# Substitutions in a minibinder against an Rsd/AlgQ regulator

The target was the regulator of RNA polymerase sigma(70) subunit, Rsd/AlgQ, from Alcanivoracaceae.

Target sequence: MASSTSAALAQWQRIEALVQAWLDERQQLIVLLCTMQGLKGLSTPQPYDNPQPMHRQVQRFCQLLMDYISAGYFEVYRELVNEARHFHRENPALTRQIMQKLDSSTDAALAFNEDFEHPNQCLAQRKVLPQRISALMETLEERFALEDQLILSIHQQEPPRQQATH

Starting binder: MSEELKQLLNLIKVIMGGNGEDEIDKEYLELFKEPIEEYLEIRDEMEKNGESPDAFRKLAVKYLKILRELMKEYNEAKKAQQ

Co-folded model of the target and the binder:
């Protein structure tokens, strides 16, 4: 057996830092989503003078959304699954169930980005934007709950130690 | 095959491939190995060149879309063989 205690702690700390940075991105995404809800949610039906142009806020949201979604696949989910295998904390049926359910929200996020990231397209579709934001918010809430379940099932609060396997 | 490539091949199948076993068959490798290798190679080169965060985002989104489309085609082809 390699020097597993020090290496295991270093690996766990790296994954903890990765997950925390990613969840910080999620928090920023939620803040932007709430800000964009103000663009959608006012009952006053008049043109709105906004110092920050609507299409710039939406573009910034799309960029962060794409960063968040892609980091999930290429960095976070990969490291979590590898951690579960390495430290004998596998629940493969639950993990598979959770991960397979992420897919529909990825489609929704990609479609939103394709429709609204570019300013000309965002402005052309501004009438449906509030409806699309609301629908996306619901889908992302479901995604975030699944991702939280994955993190909790794999990445414990304390650094892992070698435990007796059952 | 590199460890990161193996990890991504396995992960992408689990997340995007539906209910199947964790088994990676030969047809899966023929479709997915090269695109994932391309992503990793381009990403690594962009890191060496100091490319912008925007460039990394565009790369990741591009390959995320490619892999998802390949997985839909793979799954449809497997169902048609049934």
């Amino acid at each position: 057996m390699a020097s597993s205690t020090s290496a295991a702690l270093a690996q766990w700390q790296r994954i903890e830092a990765l997950v925390q940075a990613w969840l910080d991105e999620r928090q920023q995404l939620i803040v932007l989503l709430c800000t964009m809800q103000g663009l959608k949610g006012l009952s006053t039906p008049q043109p709105y003078d906004n110092p920050q142009p609507m299409h710039r806020q939406v573009q910034r949201f799309c960029q962060l959304l794409m960063d968040y979604i892609s980091a999930g696949y290429f960095e976070v989910y990969r490291e979590l699954v590898n951690e579960a295998r390495h430290f004998h904390r596998e629940n493969p049926a639950l993990t598979r169930q959770i991960m397979q359910k992420l897919d529909s929200s990825t489609d929704a996020a990609l479609a939103f980005n394709e429709d609204f990231e570019h300013p000309n397209q965002c402005l052309a579709q501004r009438k449906v934007l509030p409806q699309r934001i609301s629908a996306l918010m619901e889908t992302l809430e479901e995604r975030f709950a699944l991702e939280d379940q994955l993190i909790l099932s794999i990445h414990q609060q304390e650094p892992p130690r070698q435990q007796a396997t059952h | 095959m590199s460890e990161e490539l193996k990890q991504l091949l396995n992960l992408i199948k689990v997340i995007m491939g539906g209910n199947g076993e964790d088994e990676i068959d030969k047809e899966y490798l023929e479709l997915f190995k090269e695109p994932i290798e391309e992503y990793l190679e381009i990403r690594d080169e962009m890191e060496k060149n100091g490319e912008s965060p925007d460039a990394f985002r565009k790369l990741a989104v591009k390959y995320l879309k490619i892999l998802r489309e390949l997985m839909k085609e793979y799954n449809e082809a497997k169902k048609a063989q049934q």

All structures and effects on binding described here were computational predictions, not measurements.

## Step 1: p.Asn10Ala

Asn10, in the binder's first helix, had no stable contact with the target. Substituting alanine made predicted binding essentially no different. Ala10 formed no lasting contact either, which suggested that the amide had contributed little. The starting design remained the running best.

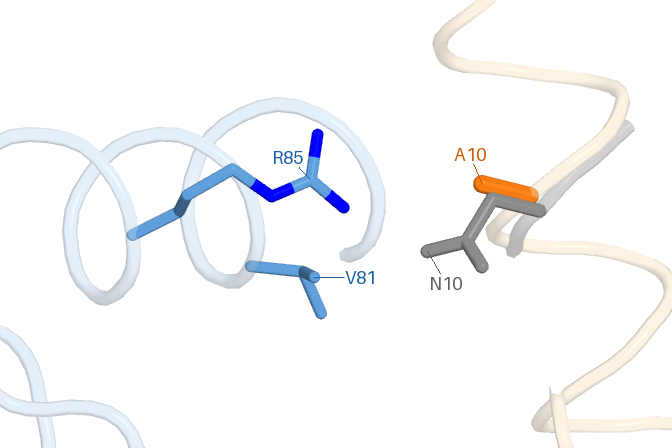
Binder p.Asn10Ala near target Val81 and Arg85, with the old side chain gray, the new one orange and target residues blue. Dashes in these pictures mark polar contacts in a single prediction; the text counts only contacts that most of the models share.

## Step 2: p.Leu67Ala

Leu67, in the binder's third helix, rested against target Phe74. The modelled outcome of p.Leu67Ala was a greatly destabilized complex, and it was dropped.

Ala67 had no steady hold on the target. Binder Leu64 picked up target Ser70 and binder Arg68 picked up target Leu110, while binder Arg57 lost target Met66. A lone methyl group probably left too much space unfilled, letting the helix settle differently.

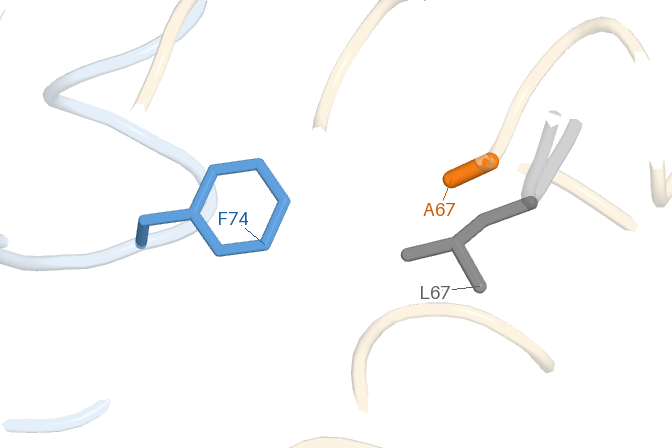
Binder p.Leu67Ala beside target Phe74.

## Step 3: p.Asp54Met

Asp54, early in the binder's third helix, only grazed target Gln63. Honestly, the p.Asp54Met mutant looked like a big setback in the prediction, and it was not kept.

Met54 found no stable partner, and in the first helix, binder Gln7 and Leu8 lost their packing against target Asn82 and Phe74, respectively. The local contacts did not explain so large an effect. Aspartate often stabilizes the beginning of a helix, so its role may have been structural.

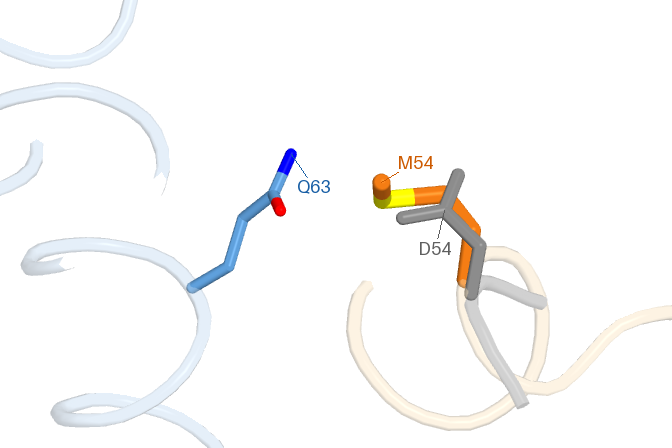
Binder p.Asp54Met beside target Gln63.

## Step 4: p.Glu4Asp

Glu4, in the binder's first helix, lay against target Arg78 and formed a salt bridge with it. Predicted affinity following p.Glu4Asp turned out lower, so glutamate stayed.

Asp4 hardly reached Arg78, and a new contact between binder Asp22 and target Arg96 did not compensate. Aspartate has the same charge but is one methylene shorter, so the salt bridge apparently depended on reach.

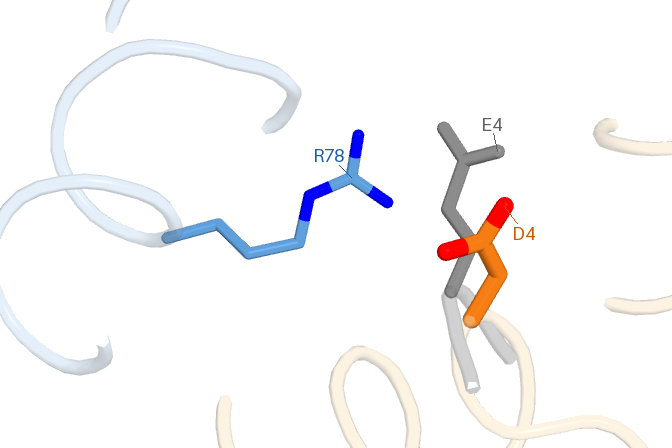
Binder p.Glu4Asp beside target Arg78.

## Step 5: p.Leu64Glu

Leu64, in the middle of the binder's third helix, sat against the ring of target Tyr73. Substituting glutamate made predicted binding much weaker, and the change was rejected.

The complex could not be modelled reliably, leaving no trustworthy contacts to inspect. A plausible reason was the cost of stripping water from a polar group to bury it against a largely hydrophobic surface.

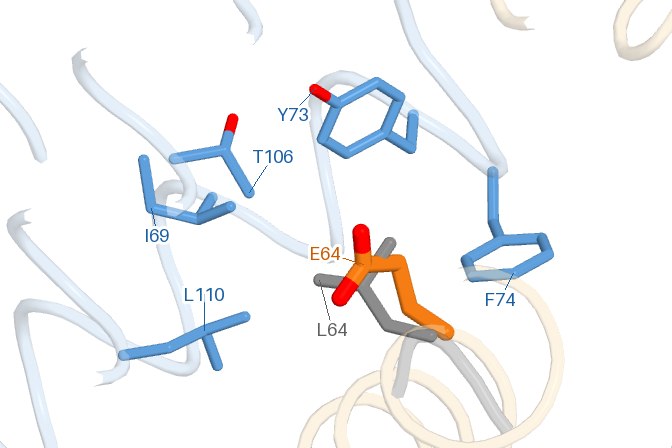
Binder p.Leu64Glu with target Ile69, Tyr73, Phe74, Thr106 and Leu110.

## Step 6: p.Lys65Ile

Lys65, in the binder's third helix, leaned on target Leu110. The computed outcome of p.Lys65Ile was a less stable complex, so lysine was retained.

Ile65 made no persistent contact, while binder Leu8 lost target Phe74 and binder Leu11 lost target Tyr77. Although isoleucine might seem a natural partner for leucine, it lacks lysine's length and positive charge, either of which could have mattered.

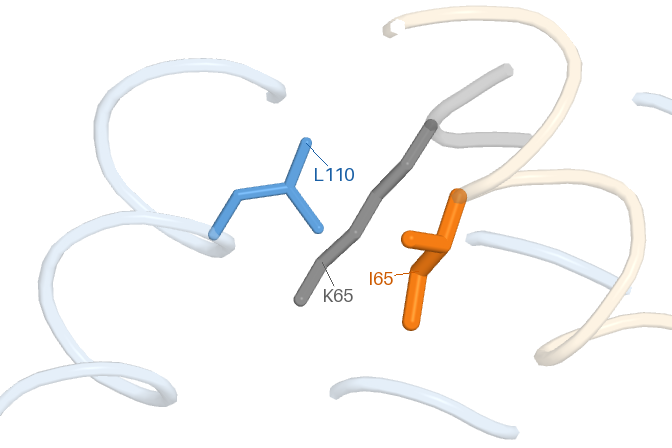
Binder p.Lys65Ile beside target Leu110.

## Step 7: p.Lys65Gln

The same binder lysine, resting on target Leu110, was next replaced with glutamine. The p.Lys65Gln mutant looked like a move backward in the model and was set aside.

Gln65 still touched Leu110, so that contact alone was not enough. Both replacements removed a positive charge, suggesting that attraction to acidic target residues nearby was part of lysine's value.

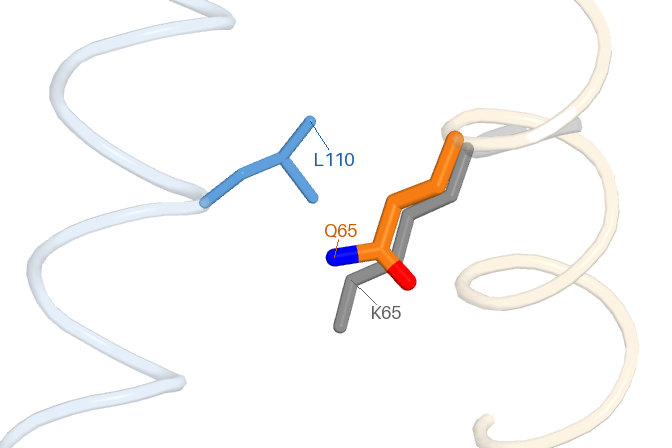
Binder p.Lys65Gln beside target Leu110.

## Step 8: p.Asn10Lys

Binder Asn10, still without a regular partner on the target, was changed to lysine. Computed affinity turned out about the same, and the running best stood.

Lys10 also failed to engage the target consistently. With both a small side chain and a long, charged one tolerated, this position probably faced mostly solvent.

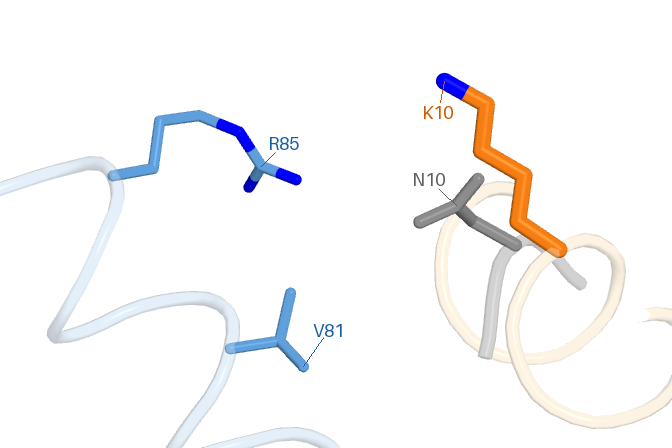
Binder p.Asn10Lys near target Val81 and Arg85.

## Step 9: p.Leu64Gln

Binder Leu64, the partner of target Tyr73, was now exchanged for glutamine. This made predicted binding far weaker, and leucine stayed.

Again, no dependable arrangement of the complex emerged. Glutamine resembles glutamate in shape but is neutral, so charge alone could not account for both results. The likelier explanation was that this site needed a nonpolar side chain.

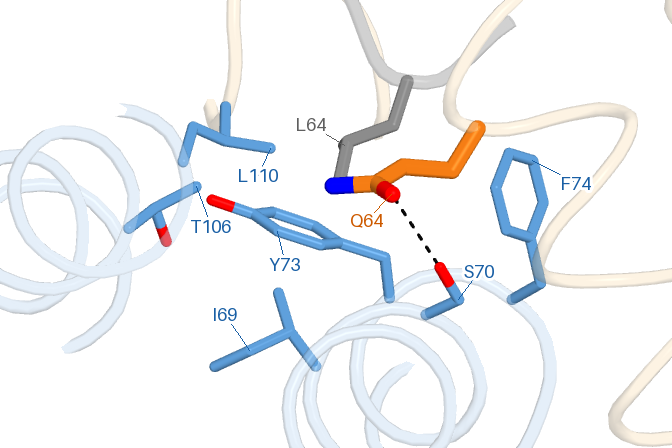
Binder p.Leu64Gln with target Ile69, Ser70, Tyr73, Phe74, Thr106 and Leu110.

## Step 10: p.Leu67Val

Binder Leu67, which touched target Phe74, was shortened to valine. The modelled outcome was a more stable complex, and p.Leu67Val was carried forward as the new running best.

Val67 itself had no steady target contact. Instead, binder Leu64 gained packing against Phe74, and binder Ile15 gained a backbone hydrogen bond with target Gln100. Alanine had also given up the direct contact yet fared very badly, so size seemed decisive: valine may have made room for Leu64 while keeping enough bulk to support the surrounding packing.

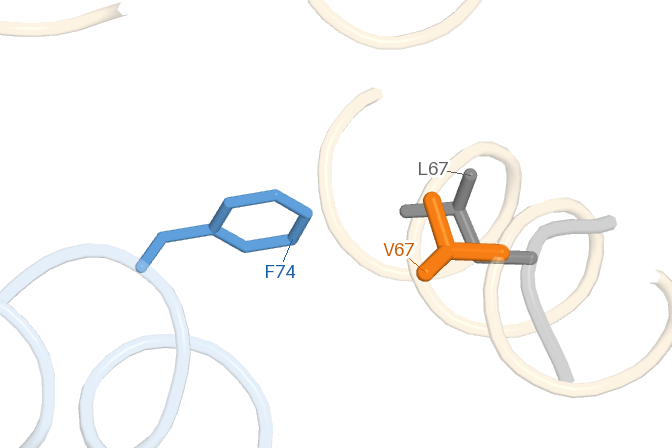
Binder p.Leu67Val beside target Phe74.

## Step 11: p.Val61Ile

Val61, in the binder's third helix, nestled against target Met66. Honestly, the p.Val61Ile mutant looked like a wash in the prediction, and it was not adopted.

Ile61 kept the Met66 contact. Binder Gln7 gained a backbone hydrogen bond with target Asn82, and binder Asn10 hydrogen-bonded to target Arg85, but binder Arg43 came close to the similarly charged target Arg78. These changes may have cancelled out, or simply mattered little.

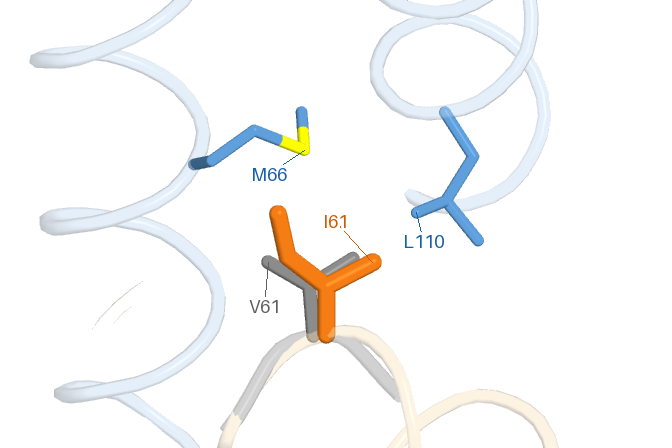
Binder p.Val61Ile with target Met66 and Leu110.

## Step 12: p.Val14Ile

In the running best, Val14 of the binder's first helix touched target Thr95. Predicted affinity following p.Val14Ile turned out practically unchanged, so valine remained.

Ile14 kept Thr95 and also reached target Val81 and Arg96. There seemed to be room for the extra carbon, but the broader contact may have been too superficial to help.

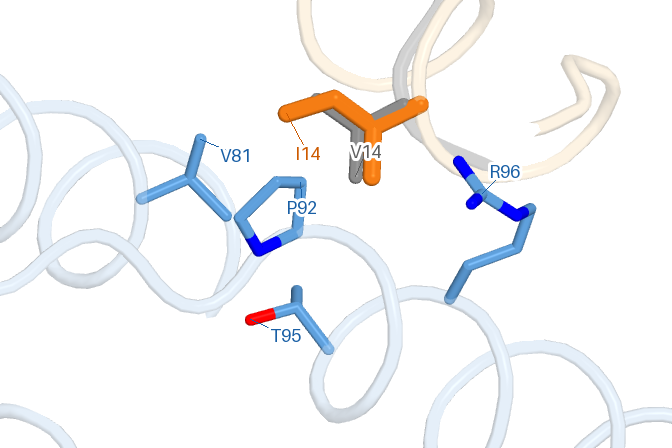
Binder p.Val14Ile with target Val81, Pro92, Thr95 and Arg96.

## Step 13: p.Glu23Pro

Glu23, near the start of the binder's second helix, had no consistent contact with the target. Substituting proline made predicted binding stronger, and this design, carrying p.Leu67Val and p.Glu23Pro, became the running best.

Pro23 did not engage the target either, so contacts offered no explanation. Proline restricts the backbone and is often well tolerated in a helix's first turn, so it may have steadied the binder's fold.

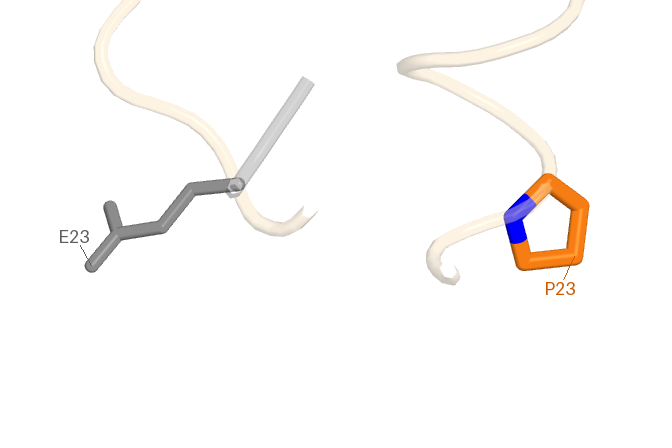
Binder p.Glu23Pro, with the old binder laid onto the new pose and no target residue close enough to draw.

## Step 14: p.Arg68Asn

Arg68, in the binder's third helix, formed salt bridges with target Asp103 and Asp107, hydrogen-bonded to the Asp103 backbone, and lay against Asp103 and Thr106. The computed outcome of p.Arg68Asn was a complex of roughly unchanged stability, and arginine stayed.

Asn68 traded that network for a hydrogen bond to Asp107. Binder Leu11 gained target Val81, while binder Leu64 lost target Phe74. The salt bridges were perhaps worth less than they appeared, as often happens where water competes for charged groups.

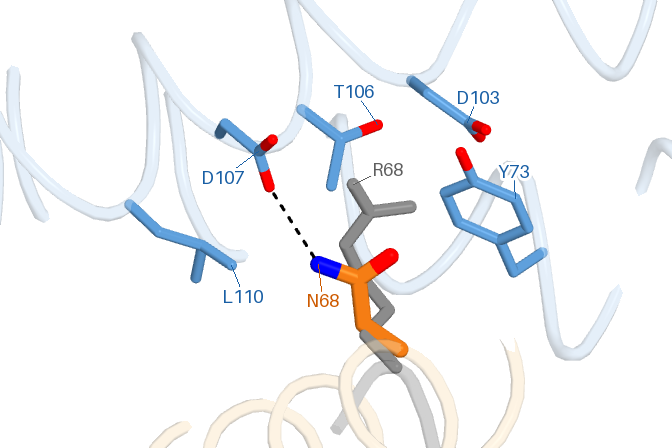
Binder p.Arg68Asn with target Tyr73, Asp103, Thr106, Asp107 and Leu110.

## Step 15: p.Pro53Lys

Pro53, at the beginning of the binder's third helix, had no lasting target contact. In the model, the p.Pro53Lys mutant looked neither better nor worse, and the running best was retained.

Lys53 formed a salt bridge with target Asp67, but binder Leu64 again lost target Phe74. The new ion pair may have offset that loss, or neither change may have carried much weight.

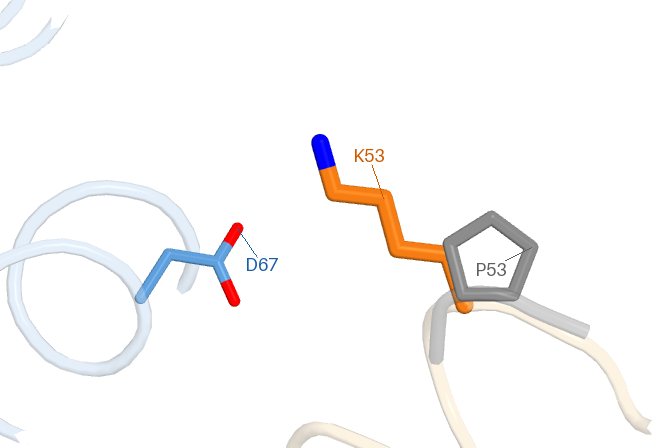
Binder p.Pro53Lys beside target Asp67.

## The final design

The best design overall combined p.Leu67Val and p.Glu23Pro. It was predicted to bind far better than the starting binder, with a confidently modelled interface.

Final binder: MSEELKQLLNLIKVIMGGNGEDPIDKEYLELFKEPIEEYLEIRDEMEKNGESPDAFRKLAVKYLKIVRELMKEYNEAKKAQQ

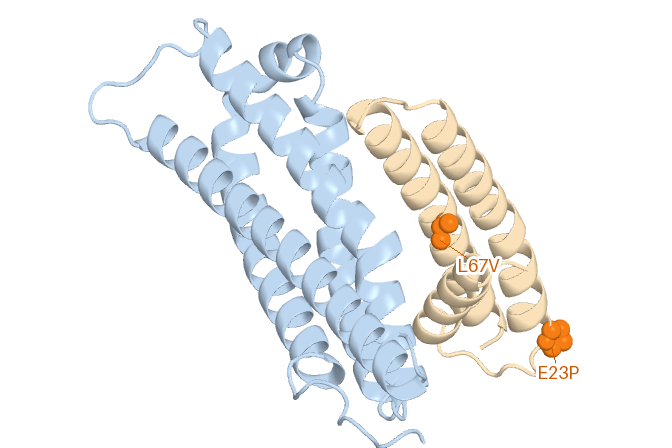
The final complex, with the target pale blue, the binder pale orange and the side chains that differ from the start as orange spheres.

## What this target wanted from a binder

The predictions favored nonpolar packing against target Tyr73, Phe74 and Tyr77. Binder Leu64 appeared central, tolerating neither polar replacement. Binder Leu8, Leu11, Tyr39 and Ala60 also covered this patch, though they were never varied. At binder position 67, valine did better than leucine and much better than alanine, while positions 14 and 61 accepted valine or isoleucine.

Around that patch, the predictions favored long, charged side chains: binder Glu4 to reach target Arg78, and binder Lys65, which in the final model touched target Leu110 and formed a salt bridge with target Glu114. Binder Arg57 paired with target Asp67 but went untested. Binder Arg68 could give way to asparagine, and position 10 was permissive. Binder Asp54 and Pro23 were preferred despite little or no target contact, possibly for supporting the fold.

The computed results argued against polar residues at binder position 64, alanine at 67, methionine at 54, a shorter acid at 4 and loss of the charge at 65. Extra contacts alone were no guarantee of better predicted binding.